Variants of an antibody Fv against a bacterial PadR domain protein

The target is a bacterial protein containing the N-terminal domain of a PadR transcription regulator. The site addressed by the binder, an antibody Fv, spans neighbouring strands, their adjoining loops and the start of a helix.

Target sequence: MAREQFQTLTEPMYYILLSLMEECCGVDIMEKVETISAGRVKVGPGTLYAMLSKFEENHIIVKTAEIGRRKSYVITDLGKEMVEKEYKRLRIMAEDGERYFRKKI

Starting Fv: VH: QVQLVQSGAEVKKPGASVKVSCKAFGYTFTSYFMHWVRQAPGQGLEWVGWIVPKSGYTRYAQKFQGRVTMTRDTSISTAYMELSRLRSDDTAVYYCARLASSGPASYLDYWGQGTMVTVSS VL: DIQMTQSPSSVSASVGDRVTIACQASQSIYNFLNWYQQRPGKAPQLLIYKASTLQSGVPSRFSGSGSGTDFTLTINSLQPEDFATYYCQQGFSSVFTFGGGTKLEIK

Predicted starting complex, target first:
Amino acid sequence: MAREQFQTLTEPMYYILLSLMEECCGVDIMEKVETISAGRVKVGPGTLYAMLSKFEENHIIVKTAEIGRRKSYVITDLGKEMVEKEYKRLRIMAEDGERYFRKKI
Amino acid sequence: QVQLVQSGAEVKKPGASVKVSCKAFGYTFTSYFMHWVRQAPGQGLEWVGWIVPKSGYTRYAQKFQGRVTMTRDTSISTAYMELSRLRSDDTAVYYCARLASSGPASYLDYWGQGTMVTVSS
Amino acid sequence: DIQMTQSPSSVSASVGDRVTIACQASQSIYNFLNWYQQRPGKAPQLLIYKASTLQSGVPSRFSGSGSGTDFTLTINSLQPEDFATYYCQQGFSSVFTFGGGTKLEIK
Repeated sequence: MAREQFQTLTEPMYYILLSLMEECCGVDIMEKVETISAGRVKVGPGTLYAMLSKFEENHIIVKTAEIGRRKSYVITDLGKEMVEKEYKRLRIMAEDGERYFRKKI
Repeated sequence: QVQLVQSGAEVKKPGASVKVSCKAFGYTFTSYFMHWVRQAPGQGLEWVGWIVPKSGYTRYAQKFQGRVTMTRDTSISTAYMELSRLRSDDTAVYYCARLASSGPASYLDYWGQGTMVTVSS
Repeated sequence: DIQMTQSPSSVSASVGDRVTIACQASQSIYNFLNWYQQRPGKAPQLLIYKASTLQSGVPSRFSGSGSGTDFTLTINSLQPEDFATYYCQQGFSSVFTFGGGTKLEIK
């Protein structure tokens, strides 16, 4: 069930995991998601912490610091493979669409 | 190149504590998790825990919770493992080992030479 | 914790033989299974990671296979320097666990 649950990534999941390619805490994750997506994706605190909890439970991320209420995480090898798989899927879809939109005569 | 050099052998009495050091060379110490693994004479490998050198955050095997403390000194690129309330069945070689690649990976690519800790009356 | 069961506990073989060692996880660990070689009196050394990828410098006579719960280390054309104990280890969880080891003795 966990693998089926994450076979494709929603847009917020994709950008949250990209932001965790390096260790990052919650407030900085929200900022990174917005920066990486050029403002297209914004994740609120409640949604973020629910996703982080699911990712940690499924070994997609690991907690690397806890200083007071501030928790920091980083992506695991499993998480990296999931993001790479999604990136490849999206690239194939973009390539498929390309022949219908770039080749205007 | 990458090298992990551990402190020398220790002989301790039951009830004492031991602190083993592991000095890292040839890489950015704060970028890689450090693991500790032990091996009793004639026995297999047993995972003890890990530390994140940058933050000091630790995770321990359940068996060692409450008896093990892992620390580090980033100014000298050295990790430490302290085991308290020693028993005779803590007699083992203690290894430090580096987690592969920066950030969490799944495997240990470089190992220290090991530190023999003997607990006897 | 994820339990790793390794078999056999020991094996005797001759130089030139093919040897296989099995490792089984108590739950799926996908391909996050690693193999270590430990020669007598030495620290363990990484041999294979992520089930089938050879660490740099490891001879091609070593191979790993499997996914999910069942994994195999194979040594083709056994050499005298392969006399060692072999351990599997799961790296799927942030809490690592090792198999019990397989001691390879050369006849």

All structures and effects described here come from computation, and none has been measured. Binder residues are marked VH or VL and numbered sequentially along each chain; unmarked residues belong to the target. Each candidate is compared with the parent sequence, the best design up to that point, and its mutations are carried forward only where stated.

The first candidate, VH Pro104Gly, alters a CDR-H3 proline that rests against Val62, Val74 and Thr76. The prediction is a large reduction in binding. No reliable pose emerges, plausibly because glycine removes both a nonpolar ring and a restraint on the loop backbone.

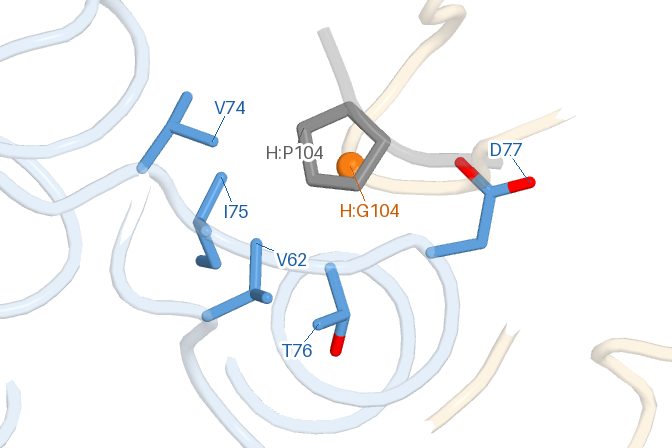
VH Pro104Gly near Val62, Val74 and Thr76, with the old side chain in gray, the new residue in orange and target residues in blue. In every panel, a dashed line is a polar contact in that particular model; the text goes by what most predictions agree on, which may be fewer bonds.

VH Phe33Met replaces a CDR-H1 ring lying against Thr64. When it is modelled, the complex is greatly destabilized. The Fv cannot be placed with confidence, which suggests that a flexible chain substitutes poorly for this flat ring, although both are hydrophobic.

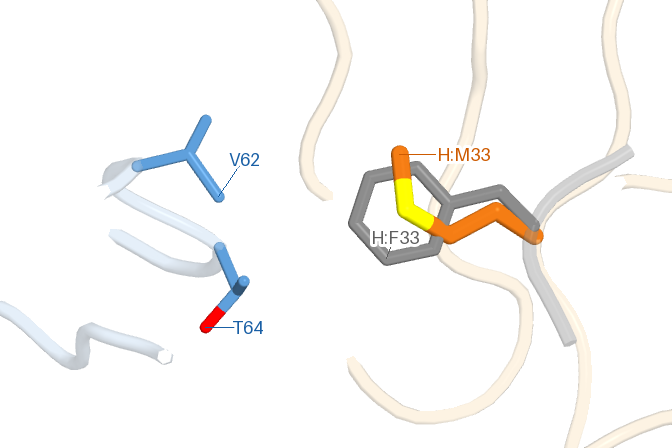
VH Phe33Met beside Val62 and Thr64.

VL Lys50Phe changes a CDR-L2 lysine that forms a salt bridge with Asp77. Introduced into this binder, it is predicted to impair binding. The pose is uncertain, so the cause could be either the lost charge pair or the bulky ring beside an acid.

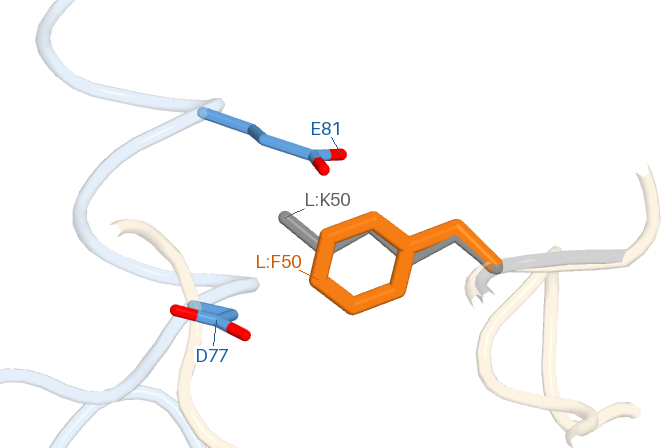
VL Lys50Phe, overlaid on the parent pose, near Asp77 and Glu81.

VH Ala105Thr concerns a CDR-H3 alanine that only grazes Asp77. The prediction is enhanced binding, and this candidate becomes the parent sequence. Threonine lies against Thr76 and hydrogen-bonds to the Asp77 backbone, while VL Lys50 loses its contact and salt bridge with Asp77. A compact side chain offering both a methyl and a hydroxyl appears to be worth more here than that charge pair.

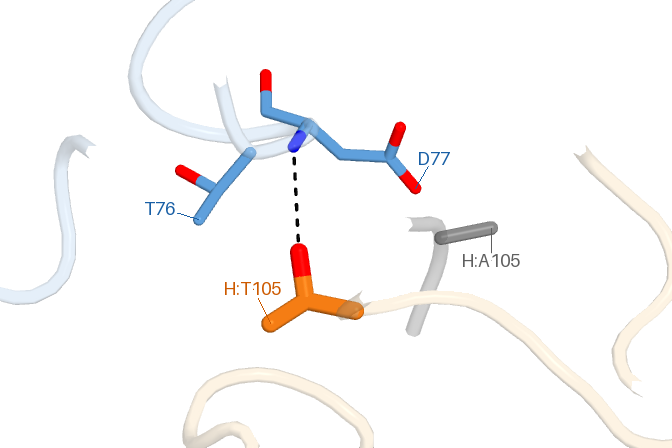
VH Ala105Thr beside Thr76 and Asp77.

VH Gly103Ser adds a side chain at a CDR-H3 position with no persistent target contact. The modelled complex is stabilized, and the mutation joins the parent sequence. Serine hydrogen-bonds to both the backbone and the side chain of Asp77. These bonds probably explain the gain, although reduced loop flexibility may contribute.

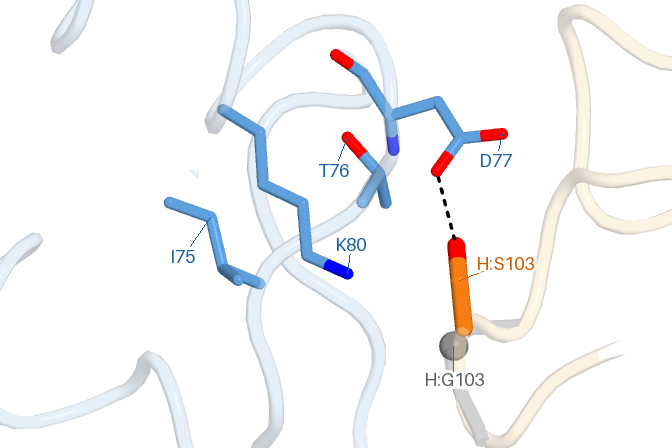
VH Gly103Ser near Ile75, Thr76, Asp77 and Lys80.

VH Trp50Val + VL Tyr30Asp replaces two aromatics: the CDR-H2 tryptophan touches Val62, and the CDR-L1 tyrosine touches Leu78 and Arg3, hydrogen-bonding to the latter. Together the mutations are predicted to impair binding severely. No dependable pose results. Both remove broad surfaces from nonpolar target residues, a likely cost, but their effects cannot be separated.

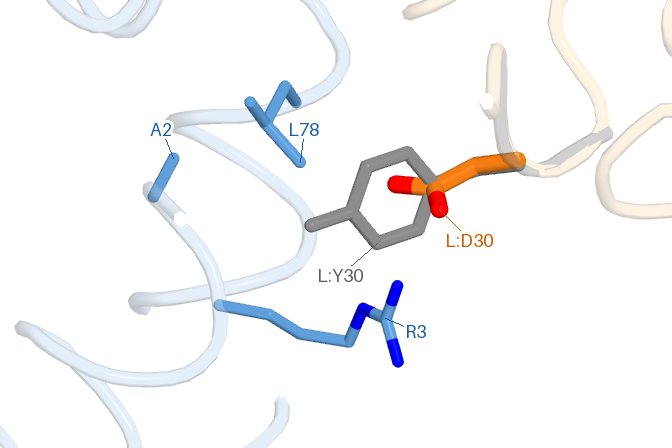
VL Tyr30Asp, overlaid on the parent pose, near Ala2, Arg3 and Leu78.

VL Phe32Lys exchanges a CDR-L1 ring that lies across Asp77, Leu78 and Glu81. Predicted binding falls sharply, and the model finds no convincing arrangement. Although lysine might seem suited to two nearby acids, this position apparently depends on covering the helix surface around Leu78.

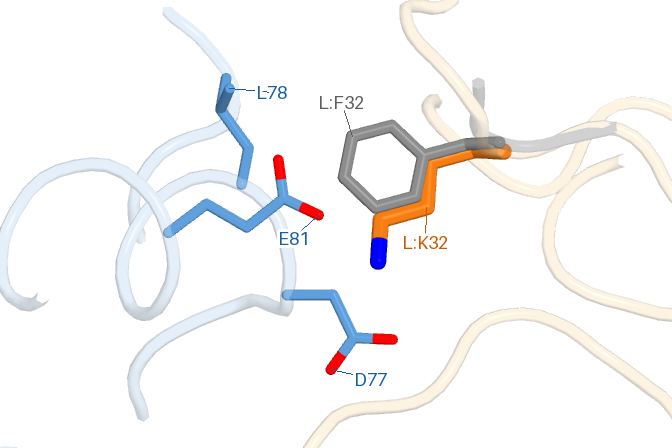
VL Phe32Lys, overlaid on the parent pose, beside Asp77, Leu78 and Glu81.

VH Thr105Tyr enlarges the residue that meets Thr76 and bonds to the Asp77 backbone. When it is modelled, the complex is strongly destabilized. Tyrosine holds no lasting contact, VH Ser103 loses its bond to the Asp77 backbone, and VL Ser94 leaves Val62, though VL Ser93 reaches His59. The ring is probably too large to sit where threonine does, and so disturbs its neighbours.

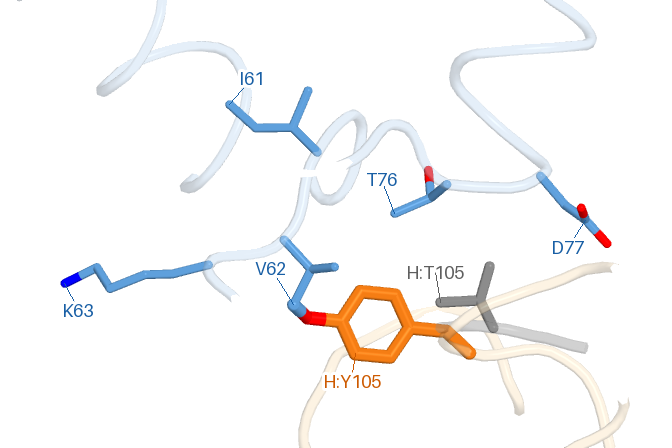
VH Thr105Tyr with Val62, Thr76 and Asp77.

VH Ser102Arg + VL Phe92Leu changes a CDR-H3 serine with no regular contact and a CDR-L3 phenylalanine set against His59 and Leu78. In this binder the pair is predicted to improve binding, and both mutations enter the parent sequence. Arginine likewise makes no regular contact, leucine keeps both partners, and VL Ser93 now meets His59. Leucine may fit more easily, or arginine may attract nearby acids from a distance, but the contacts do not establish which matters.

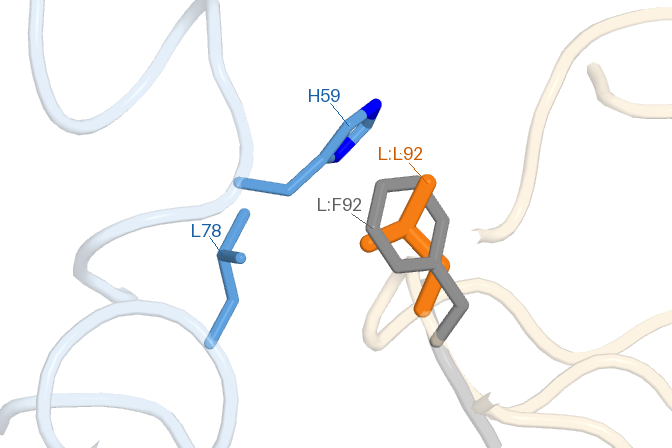
VL Phe92Leu beside His59 and Leu78.

VL Asn31Leu + VL Ser93Arg alters an asparagine that brushes Glu81 and the serine against His59. The prediction is reduced binding. Leucine finds no stable partner, while arginine touches and hydrogen-bonds to His59; VL Leu92 loses His59 and VL Ser94 loses Val62. The new bond may not repay the disturbed CDR-L3 packing, although either mutation could be responsible.

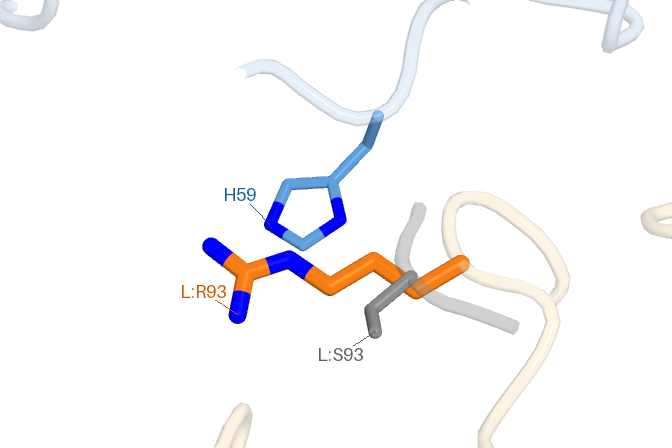
VL Ser93Arg beside His59.

VH Phe33Tyr + VL Ser94Gly changes residues that contact Thr64 and Val62, respectively. The modelled complex is greatly destabilized. Tyrosine still meets Thr64, but glycine loses Val62 and the pose shifts, separating VH Tyr57 from Glu66 and VH Pro104 from Thr76 and breaking the VH Ser103 bond to the Asp77 side chain. The added hydroxyl, a looser CDR-L3 or both may displace the Fv.

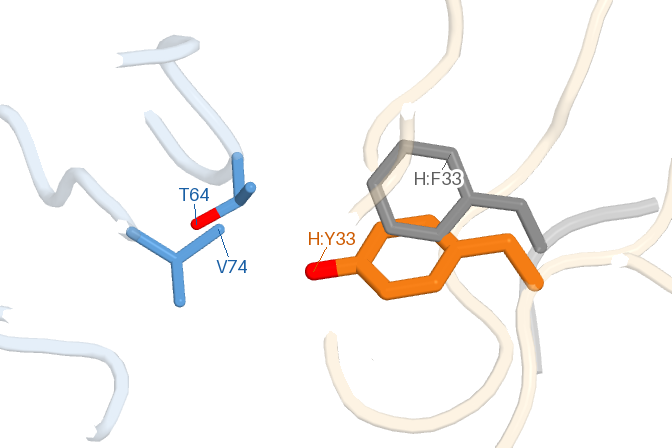
VH Phe33Tyr near Thr64 and Val74.

VH Thr105Phe + VL Tyr30Arg replaces the threonine engaging Thr76 and the Asp77 backbone, and a tyrosine now touching only Leu78. Introduced together, they are expected to impair binding. Phenylalanine merely skims Asp77, while arginine retains Leu78. The VL Lys50 salt bridge returns, but VL Phe32 loses Glu81 and VL Ser94 loses Val62. Loss of the threonine contacts is a plausible cause, though not an isolated one.

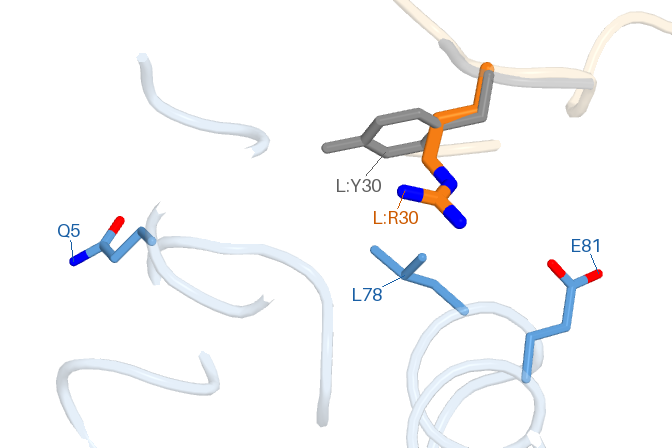
VL Tyr30Arg near Gln5, Leu78 and Glu81.

VL Leu92Met varies the residue lying against His59 and Leu78. Predicted binding is essentially unchanged, and the parent sequence keeps leucine. Methionine holds the same partners, and VH Pro104 additionally touches Ile75. The position seems to accept either medium-sized hydrophobic side chain.

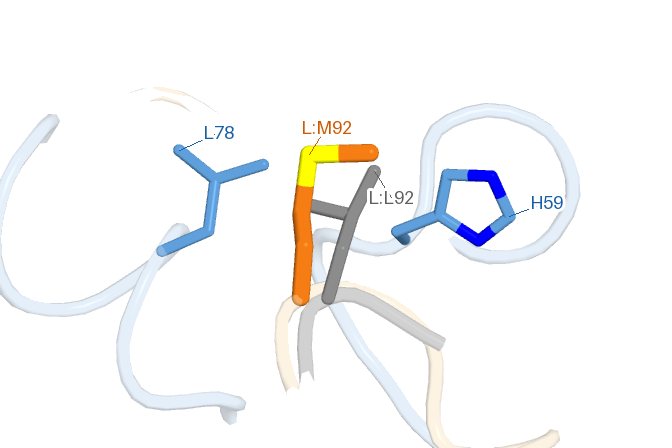
VL Leu92Met beside His59 and Leu78.

VH Tyr57Val replaces a CDR-H2 ring that extends along the strand from Lys63 to Glu66. When it is modelled, the complex is severely destabilized. Valine reaches only Thr64 and Ala65, and VL Ser94 loses Val62. A short, branched side chain probably cannot cover enough of this strand.

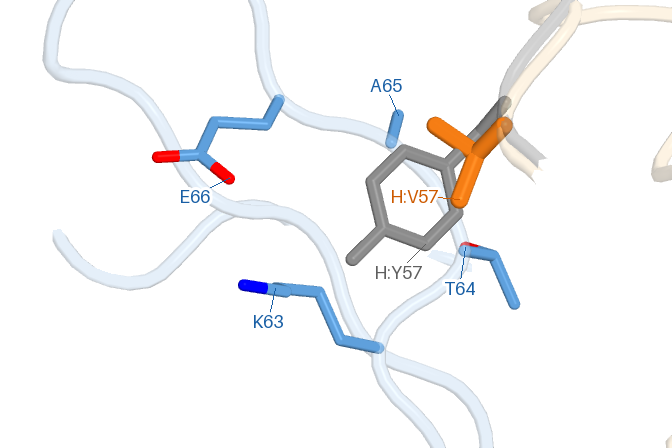
VH Tyr57Val alongside Lys63, Thr64, Ala65 and Glu66.

VH Pro104Gly + VH Thr105Phe changes adjacent residues that together engage Val62, Val74, Thr76 and the Asp77 backbone. In this binder the pair is predicted to impair binding. Glycine only grazes Asp77, while phenylalanine settles on Val62 and Thr76. VH Ser103 trades its bond to the Asp77 side chain for one to Lys80, and the VL Lys50 salt bridge returns, but VL Phe32 loses Glu81 and VL Ser93 loses His59. The ring may partly fill the space left by proline, which would explain a milder loss than with VH Pro104Gly alone, although the parent sequences differ.

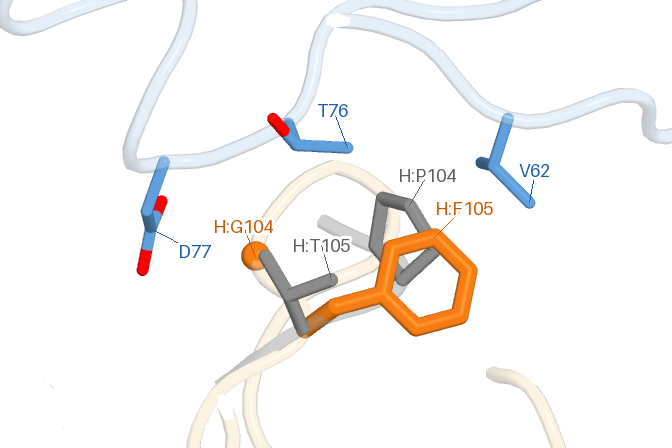
VH Pro104Gly + VH Thr105Phe near Val62, Thr76 and Asp77, with the parent binder overlaid on the new pose.

VH Ser55Phe alters a CDR-H2 serine that hydrogen-bonds to the Thr64 backbone and touches Ala65. The prediction is reduced binding. Phenylalanine keeps Ala65 and reaches Glu23, but the hydrogen bond is gone, and the added packing apparently does not replace it.

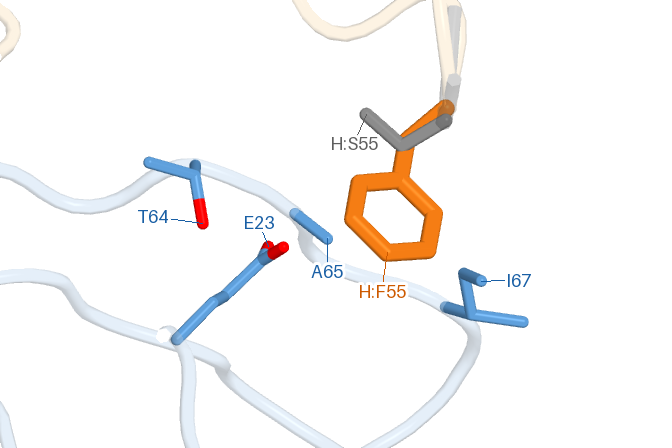
VH Ser55Phe near Glu23, Thr64 and Ala65.

The best design in the series carries VH Ser102Arg + VH Gly103Ser + VH Ala105Thr + VL Phe92Leu. It ranks far above the starting Fv in predicted binding, and its interface is modelled with confidence.

Final Fv: VH: QVQLVQSGAEVKKPGASVKVSCKAFGYTFTSYFMHWVRQAPGQGLEWVGWIVPKSGYTRYAQKFQGRVTMTRDTSISTAYMELSRLRSDDTAVYYCARLASRSPTSYLDYWGQGTMVTVSS VL: DIQMTQSPSSVSASVGDRVTIACQASQSIYNFLNWYQQRPGKAPQLLIYKASTLQSGVPSRFSGSGSGTDFTLTINSLQPEDFATYYCQQGLSSVFTFGGGTKLEIK

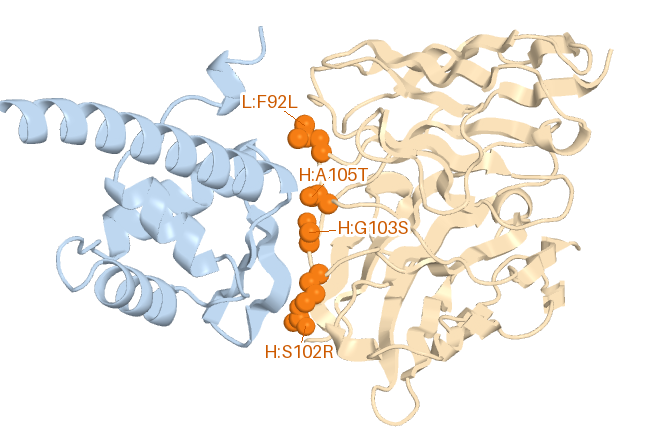
The final complex, with the target in pale blue, the binder in pale orange and side chains that differ from the start as orange spheres.

Against this target, the predictions favor a compact CDR-H3 segment: VH Pro104 on Val62, Val74 and Thr76, flanked by the small hydroxyl residues VH Ser103 and VH Thr105, which bond to Asp77. Along the strand they favor phenylalanine at VH 33, a broad ring at VH 57 and a small hydrogen-bonding residue at VH 55. Around Leu78 they favor an aromatic at VL 32 and leucine or methionine at VL 92. VH Trp50, VL Tyr30, VL Ser93 and VL Ser94 complete the interface, although the case for keeping them rests on paired mutations. The predictions disfavor glycine at VH 104, bulky rings at VH 55, VH 105 or VL 50, and giving up close packing or backbone hydrogen bonds for a possible charge pair with Asp77.